Editing an antibody Fv against a MerR family regulator

The target was a MerR family transcriptional regulator from Polaribacter.

Target sequence: MEYNIIASPLANSTYLQNIDYLEMHWSEKEVINFITKVSDIIIILKLSPETFKKWEKDKTIHKVEVLKQITLYYQIATKDVELLLFFNNLQDPNKLNEFLQ

Starting Fv, numbered sequentially along each chain: VH: QVKLVESGGGVVQPGRSLRLSCEASGFTFSDYDMHWVRQAPGKGLEWVAVIRYRGGTKYYADSVKGRFTISRDNSKNTVFMQMDSLRAEDTAVYYCHRRDPNSDDGNLYWGQGTLVTVSS VL: DIQMTQSPSTLSASVGDRVTITCRASQFLLLGLAWYQQKPGKAPKLLIYKDSNLKSGVPSRFSGSGSETHFTLTISSLQPDDVATYYCQELNIPFSTFGQGTKVEIK

Backbone model:
């Protein structure tokens, strides 16, 4: 079974914010690596969305490290996987709870 | 009103160089990524290059990488493309294109284009 | 690199017909897709942005649908003014790949 992937508005904006961050503080190589790893993860999510571990604070949410500094949070529905946000792990961890509540 | 005006097109021999310019007005130029898109005669649209608004990071299509250089001068509201080692395949109308990655209102703008012909 | 495969290459239909053009991406389009109309000698004209949002001033017979990797542009009732070439554009960052184009003609 193949799942439909849906990106929330927050997922879209945090994806763009992390590209800006990587351009400013890292390099073009790190941007391309981020984009490539996101695409690779989405391929996995379409077929096997339960592959990655659940978030300890809400077991309906899964998380996967895209880069060491960036984690994707997502949820699984009947035929859909919803991308919730791309969190920059260097931020205040309390912001994660604010975004996902 | 947003306006993009390309210039610098012309007829050149293979192996030669050309520099395109695109003057922008009607928006805060330094806040936006600027793109070049080309269209060979009778063919489809092909994305060529982008220069990002922050830091000026540059990305290129494989077909032009190593030969073309995109740049910008924010004080002149101008994006440039230096085209070296031109080939017949580079013959096209070149469009300056502005995108807003966060736009919810469809502000995707194009210039009128400038023709580059590469022939013996 | 993202590959954008547009079909059909050429479409011939009668006035009043419903026509559908498809665009498939080789990868997920997180930031969506735009559709353009282009007539000879002119710059592309935006029809649809972010998959399904109709640009102001575009006739309501145009609609966009789809998500992820599969997208459609529909003309509910083809008119003579719709004779043109249509392109899809991925809106991802930093790249901006186009489909090959679909030429729409009247029988």

All structures and binding changes described here were predicted by computer, and none was measured.

The first design made H:Y53M/H:T57V/L:F28L, where H: and L: mark the antibody's heavy and light chains and target residues have no prefix. H:Y53 had hydrogen-bonded to D20, H:T57 had rested against E23, and L:F28 had covered I5 and I42. The set was computed to be unfavorable, so the starting Fv remained the working design. H:M53 lost D20, H:V57 stayed against E23, and L:L28 kept I42 and gained a backbone hydrogen bond with S39 but left I5. The losses may have outweighed that gain.

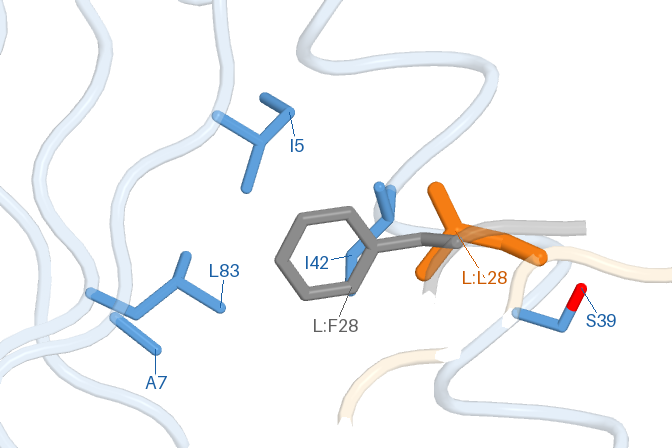
L:F28L, with the old side chain gray, the new one orange, and target residues including I5, S39 and I42 blue. Dashes in these pictures mark polar contacts in a single prediction; the discussion ignores those that don't recur across predictions.

The second design combined H:T57V/L:F28Y/L:N92Q/L:I93F. Besides the positions already met, it altered L:N92, which had grazed Y15, and L:I93, which had lain against L16 and I19. It was computed to be favorable and became the working design. H:V57 still met E23, while L:Y28 contacted S39 and I42, with a backbone hydrogen bond to S39. L:Q92 reached I35, and L:F93 settled on I32 and I35. The larger side chains at L:92 and L:93 plausibly covered this hydrophobic helix face better, although no edit was tested alone.

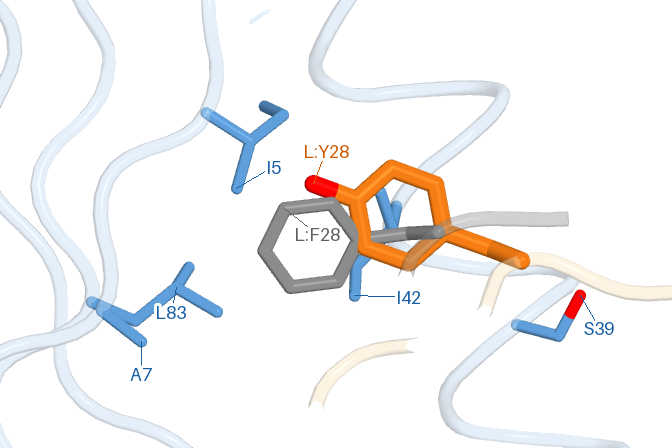
L:F28Y beside target residues I5, S39 and I42.

Next came L:L30S/L:L31A/L:K50F. L:L30 had sat against Y15 and F86, L:L31 against Y15 and L16, and L:K50 at the edge of N12. The result was computed to be strongly unfavorable and was discarded. No reliable binding arrangement emerged, leaving the new contacts unknown. Shortening both leucines probably removed nonpolar surface that had buried Y15.

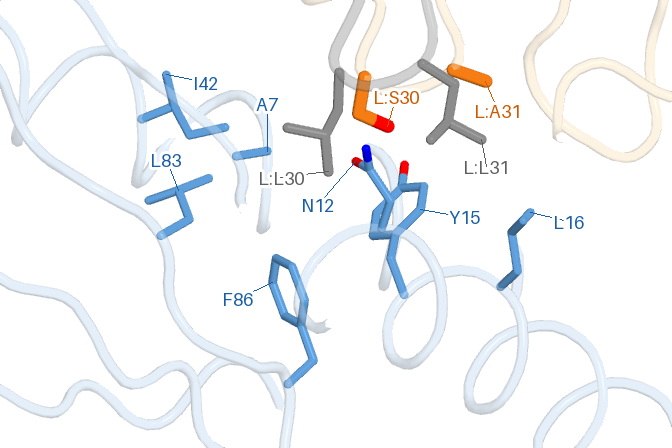
L:L30S/L:L31A superimposed on the earlier pose, near target residues Y15, L16 and F86.

In H:N102S/L:L30V/L:Q92Y, the outgoing asparagine had contacted L16, the leucine Y15 and F86, and the glutamine I35. This design was computed to be much less favorable than the working design, and its placement on the target was uncertain. Valine may have been too short to replace leucine, or tyrosine too bulky beside I35.

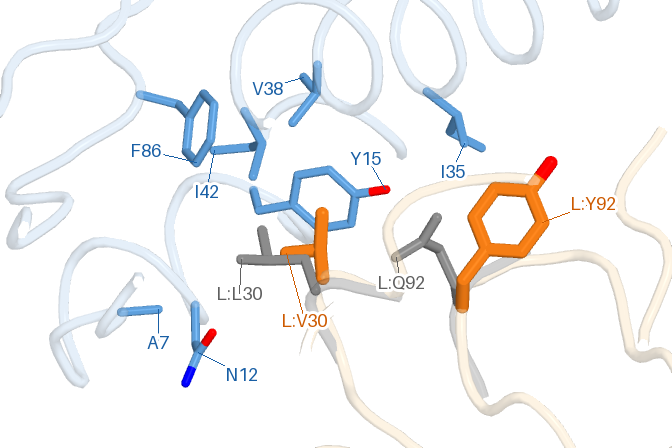
L:L30V/L:Q92Y among target residues Y15, I35 and F86.

The fifth design introduced H:Y53D/H:Y59P/L:L30N/L:L31F. H:Y53 had only brushed D20, whereas H:Y59 had hydrogen-bonded to E23 and leaned on E23 and E28. Both leucines had touched Y15. The edits were computed to be highly unfavorable and gave no dependable structure of the complex. Possible causes included an aspartate near acidic D20, a proline unable to donate a hydrogen bond, and disturbed packing around Y15.

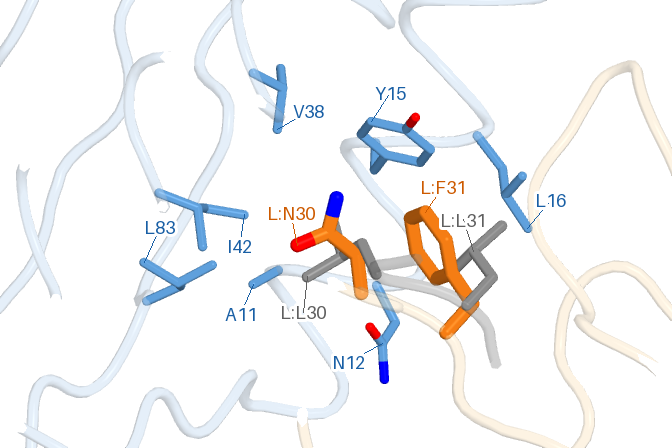
L:L30N/L:L31F near target residues N12, Y15 and L16.

H:Y59M/L:Q27L/L:F93I/L:P94F replaced the hydrogen-bond partners of E23 and T36, the ring on I32 and I35, and the proline against V31, respectively. The combination was computed to be markedly unfavorable, and the working design stood. The Fv could not be placed with confidence. Methionine and leucine lack polar groups to replace those bonds, and exchanging the proline may have reshaped the loop.

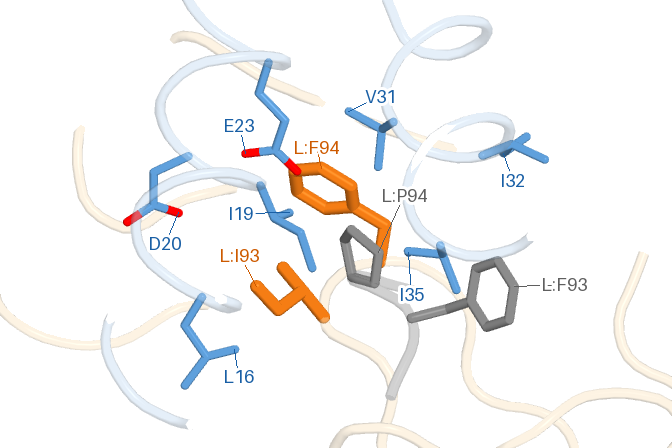
L:F93I/L:P94F laid over the earlier pose, with target residues V31, I32 and I35.

The seventh design carried H:F29I/H:Y32S/H:R54G. Of the old residues, only H:R54 had steadily engaged the target, through packing and a salt bridge with D20. This set was computed to be favorable, and all its edits were carried forward. None of the new residues held a lasting contact, but H:Y53 regained its hydrogen bond to D20, while L:L31 lost L16. Glycine may have let the loop settle differently, though the contacts did not clearly explain the gain.

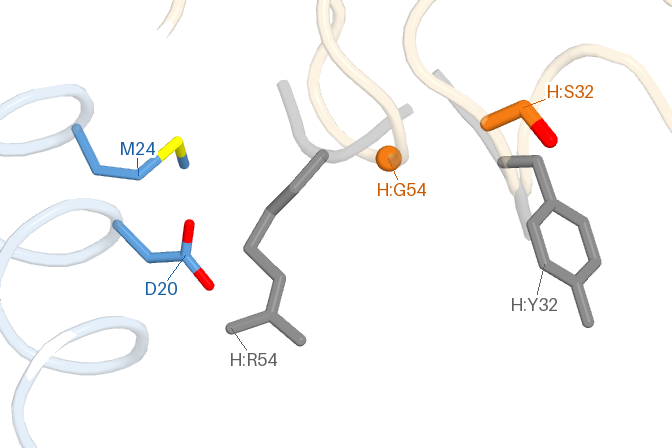
H:Y32S/H:R54G with target residues D20 and M24.

H:P101Y/L:Y28R/L:L30S/L:L31F followed. H:P101 had skimmed L16, L:Y28 had lain on S39 and I42, and both leucines had met Y15. The design was computed to be unfavorable by a wide margin and was dropped. Without a trustworthy pose, one could only infer that charged or polar side chains at L:28 and L:30 might suit this largely nonpolar patch poorly.

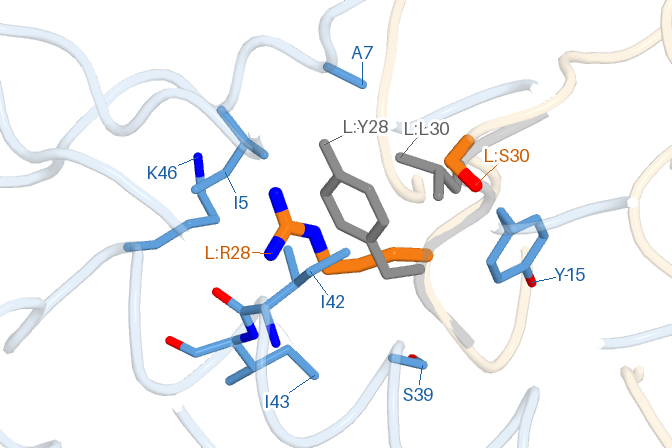
L:Y28R/L:L30S overlaid on the earlier pose, near target residues Y15, S39 and I42.

The ninth design made H:R52K/H:Y53F/H:Y59F/L:L30I. H:R52 had formed salt bridges with D20 and E23, the tyrosines had hydrogen-bonded to the same acids, and L:L30 had touched Y15. Together the edits were computed to be strongly unfavorable, and no convincing pose was found. Each exchange was chemically modest, but removing the hydroxyls and the arginine's guanidinium group probably dismantled the polar network around the acids.

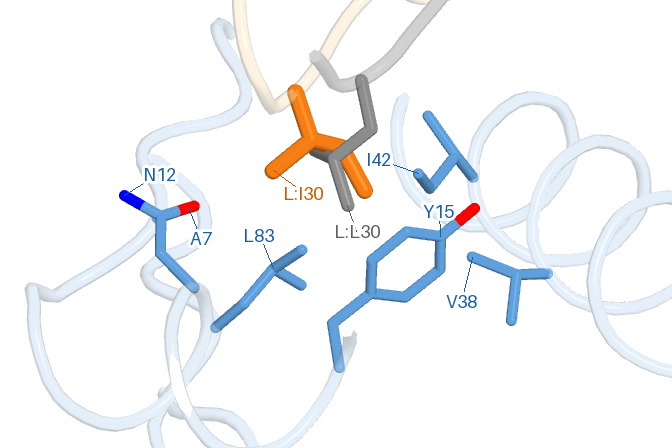
L:L30I among target residues N12, Y15 and I42.

Before the edits L:L31I/L:F93Y/L:F95N, L:L31 had contacted Y15, L:F93 both I32 and I35, and L:F95 I32. The design was computed to be far less favorable and was set aside. L:I31 touched Y15 and L16, L:Y93 moved to L16, and L:N95 had no stable partner. Elsewhere, L:Q92 gained a hydrogen bond to Y15 and L:Q27 lost its packing against T36. Uncovering I32 likely cost more than the new contacts returned.

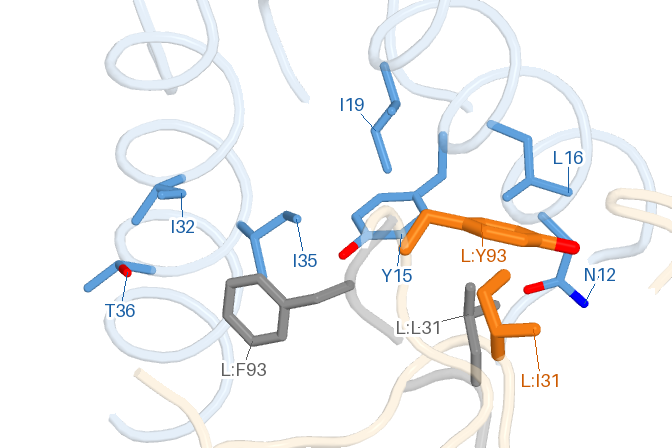
L:L31I/L:F93Y with target residues Y15, L16, I32 and I35.

The single edit H:Y53H replaced a tyrosine that had both leaned on D20 and hydrogen-bonded to it. It was computed to be favorable and entered the working design. Histidine kept the bond without the packing, and L:Y28 gained contact with I5. The smaller polar ring may have met the aspartate with less strain.

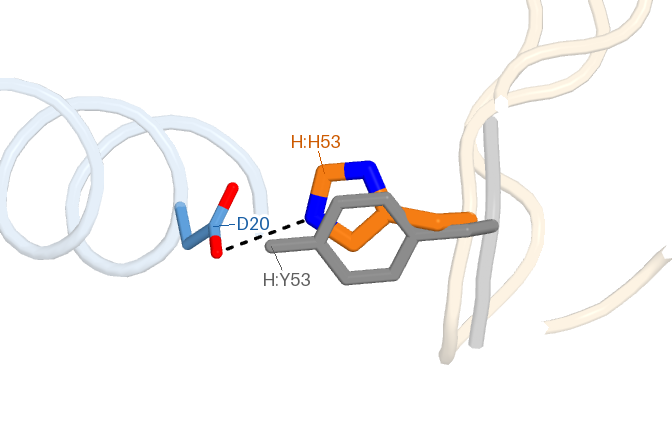
H:Y53H beside target residue D20.

H:R52G, also made alone, removed the side chain that had bridged D20 and E23. The change was computed to be strongly unfavorable and was not kept. Glycine made no persistent contact. This suggested that the charge pairing of H:R52 was central, whereas H:R54 had been dispensable in the seventh design.

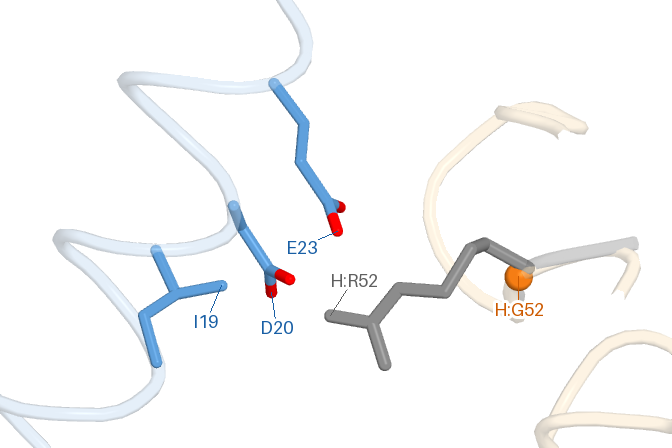
H:R52G near target residues I19, D20 and E23.

The next design was H:V57P/H:Y59R/L:F93L. H:V57 had just reached E23, H:Y59 had engaged E23 and E28, and L:F93 had covered I32 and I35. It was computed to be highly unfavorable. H:P57 rested on E23, H:R59 formed salt bridges with E23 and E28, and L:L31 and L:P94 gained contacts. However, L:L93 kept only I35, while L:Y28 lost I5, L:Q92 lost I35 and L:F95 lost I32. The added salt bridges apparently could not repay the lost hydrophobic packing.

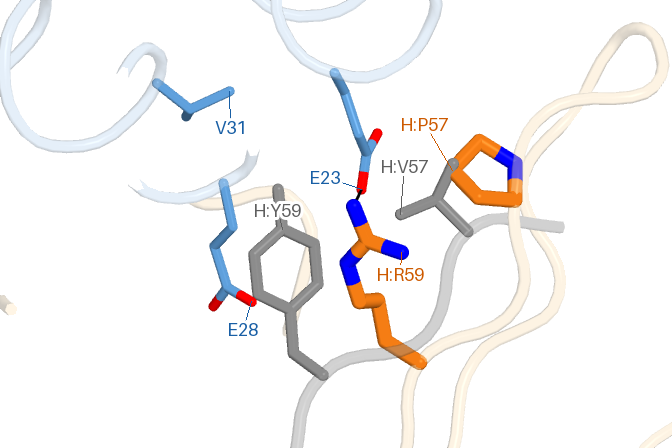
H:V57P/H:Y59R with target residues E23, E28 and V31.

L:Y28L/L:L30A/L:K50R/L:F93Y changed the tyrosine on I5, S39 and I42, the leucine on Y15 and F86, the lysine bordering N12, and the phenylalanine on I32 and I35. These edits were computed to be markedly unfavorable. The Fv shifted, with L:A30 meeting N12, Y15 and L16, and L:Y93 meeting L16, I19 and D20. L:L28 and L:R50 had no steady partners, L:Q27 left T36, and L:L31 left Y15. As in the tenth design, tyrosine at L:93 lay away from I32 and I35, perhaps because its hydroxyl suited them poorly.

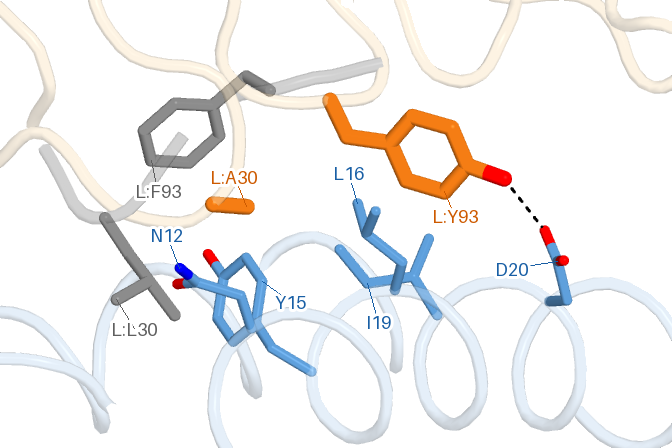
L:L30A/L:F93Y near target residues Y15, L16 and D20, with the old binder laid onto the new pose.

H:R52K/L:Y28F/L:K50V exchanged the arginine spanning D20 and E23, the tyrosine on I5, S39 and I42, and the lysine near N12. The set was computed to be unfavorable and was not adopted. H:K52 bridged only to E23, L:F28 kept the tyrosine's contacts and added I43, and L:V50 made no steady contact. Losing D20 was the likeliest cost, since lysine's compact charged tip spans neighboring acids less readily than guanidinium does.

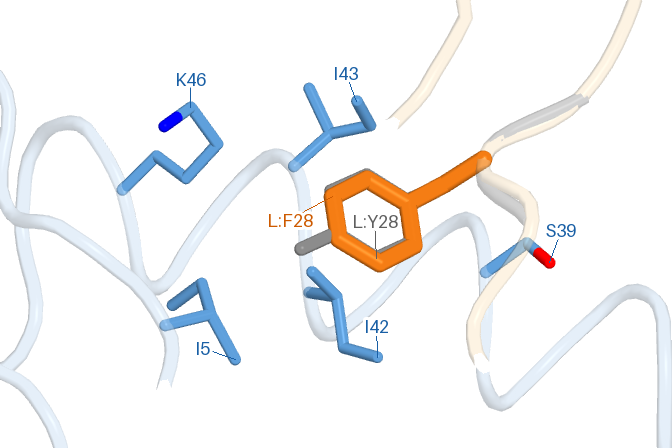
L:Y28F among target residues I5, S39, I42 and I43.

The best design overall was therefore the eleventh, carrying H:F29I/H:Y32S/H:Y53H/H:R54G/H:T57V and L:F28Y/L:N92Q/L:I93F. It was computed to be far more favorable than the start, with a confidently predicted interface.

Final Fv: VH: QVKLVESGGGVVQPGRSLRLSCEASGFTISDSDMHWVRQAPGKGLEWVAVIRHGGGVKYYADSVKGRFTISRDNSKNTVFMQMDSLRAEDTAVYYCHRRDPNSDDGNLYWGQGTLVTVSS VL: DIQMTQSPSTLSASVGDRVTITCRASQYLLLGLAWYQQKPGKAPKLLIYKDSNLKSGVPSRFSGSGSETHFTLTISSLQPDDVATYYCQELQFPFSTFGQGTKVEIK

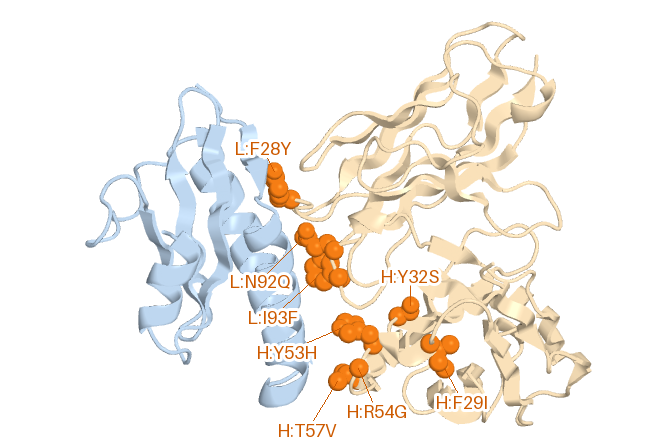
The whole final complex, with the target pale blue, the binder pale orange, and side chains that differ from the start as orange spheres.

At the target's acidic patch, the predictions favored arginine at H:52 spanning D20 and E23, supported by hydrogen bonds from histidine at H:53 and tyrosine at H:59. Along V31, I32 and I35, they favored close packing by L:Q92, L:F93, L:P94 and L:F95, with L:Q27 bonding to T36. They also favored an aromatic ring at L:28 against I42, and leucines at L:30 and L:31 against Y15. The clearest thing to avoid was removing H:R52. On the less direct evidence of combined edits, the predictions also discouraged replacing those leucines, stripping hydrogen-bond donors from the acidic patch, or trading the phenylalanine packing on I32 for polar contacts elsewhere.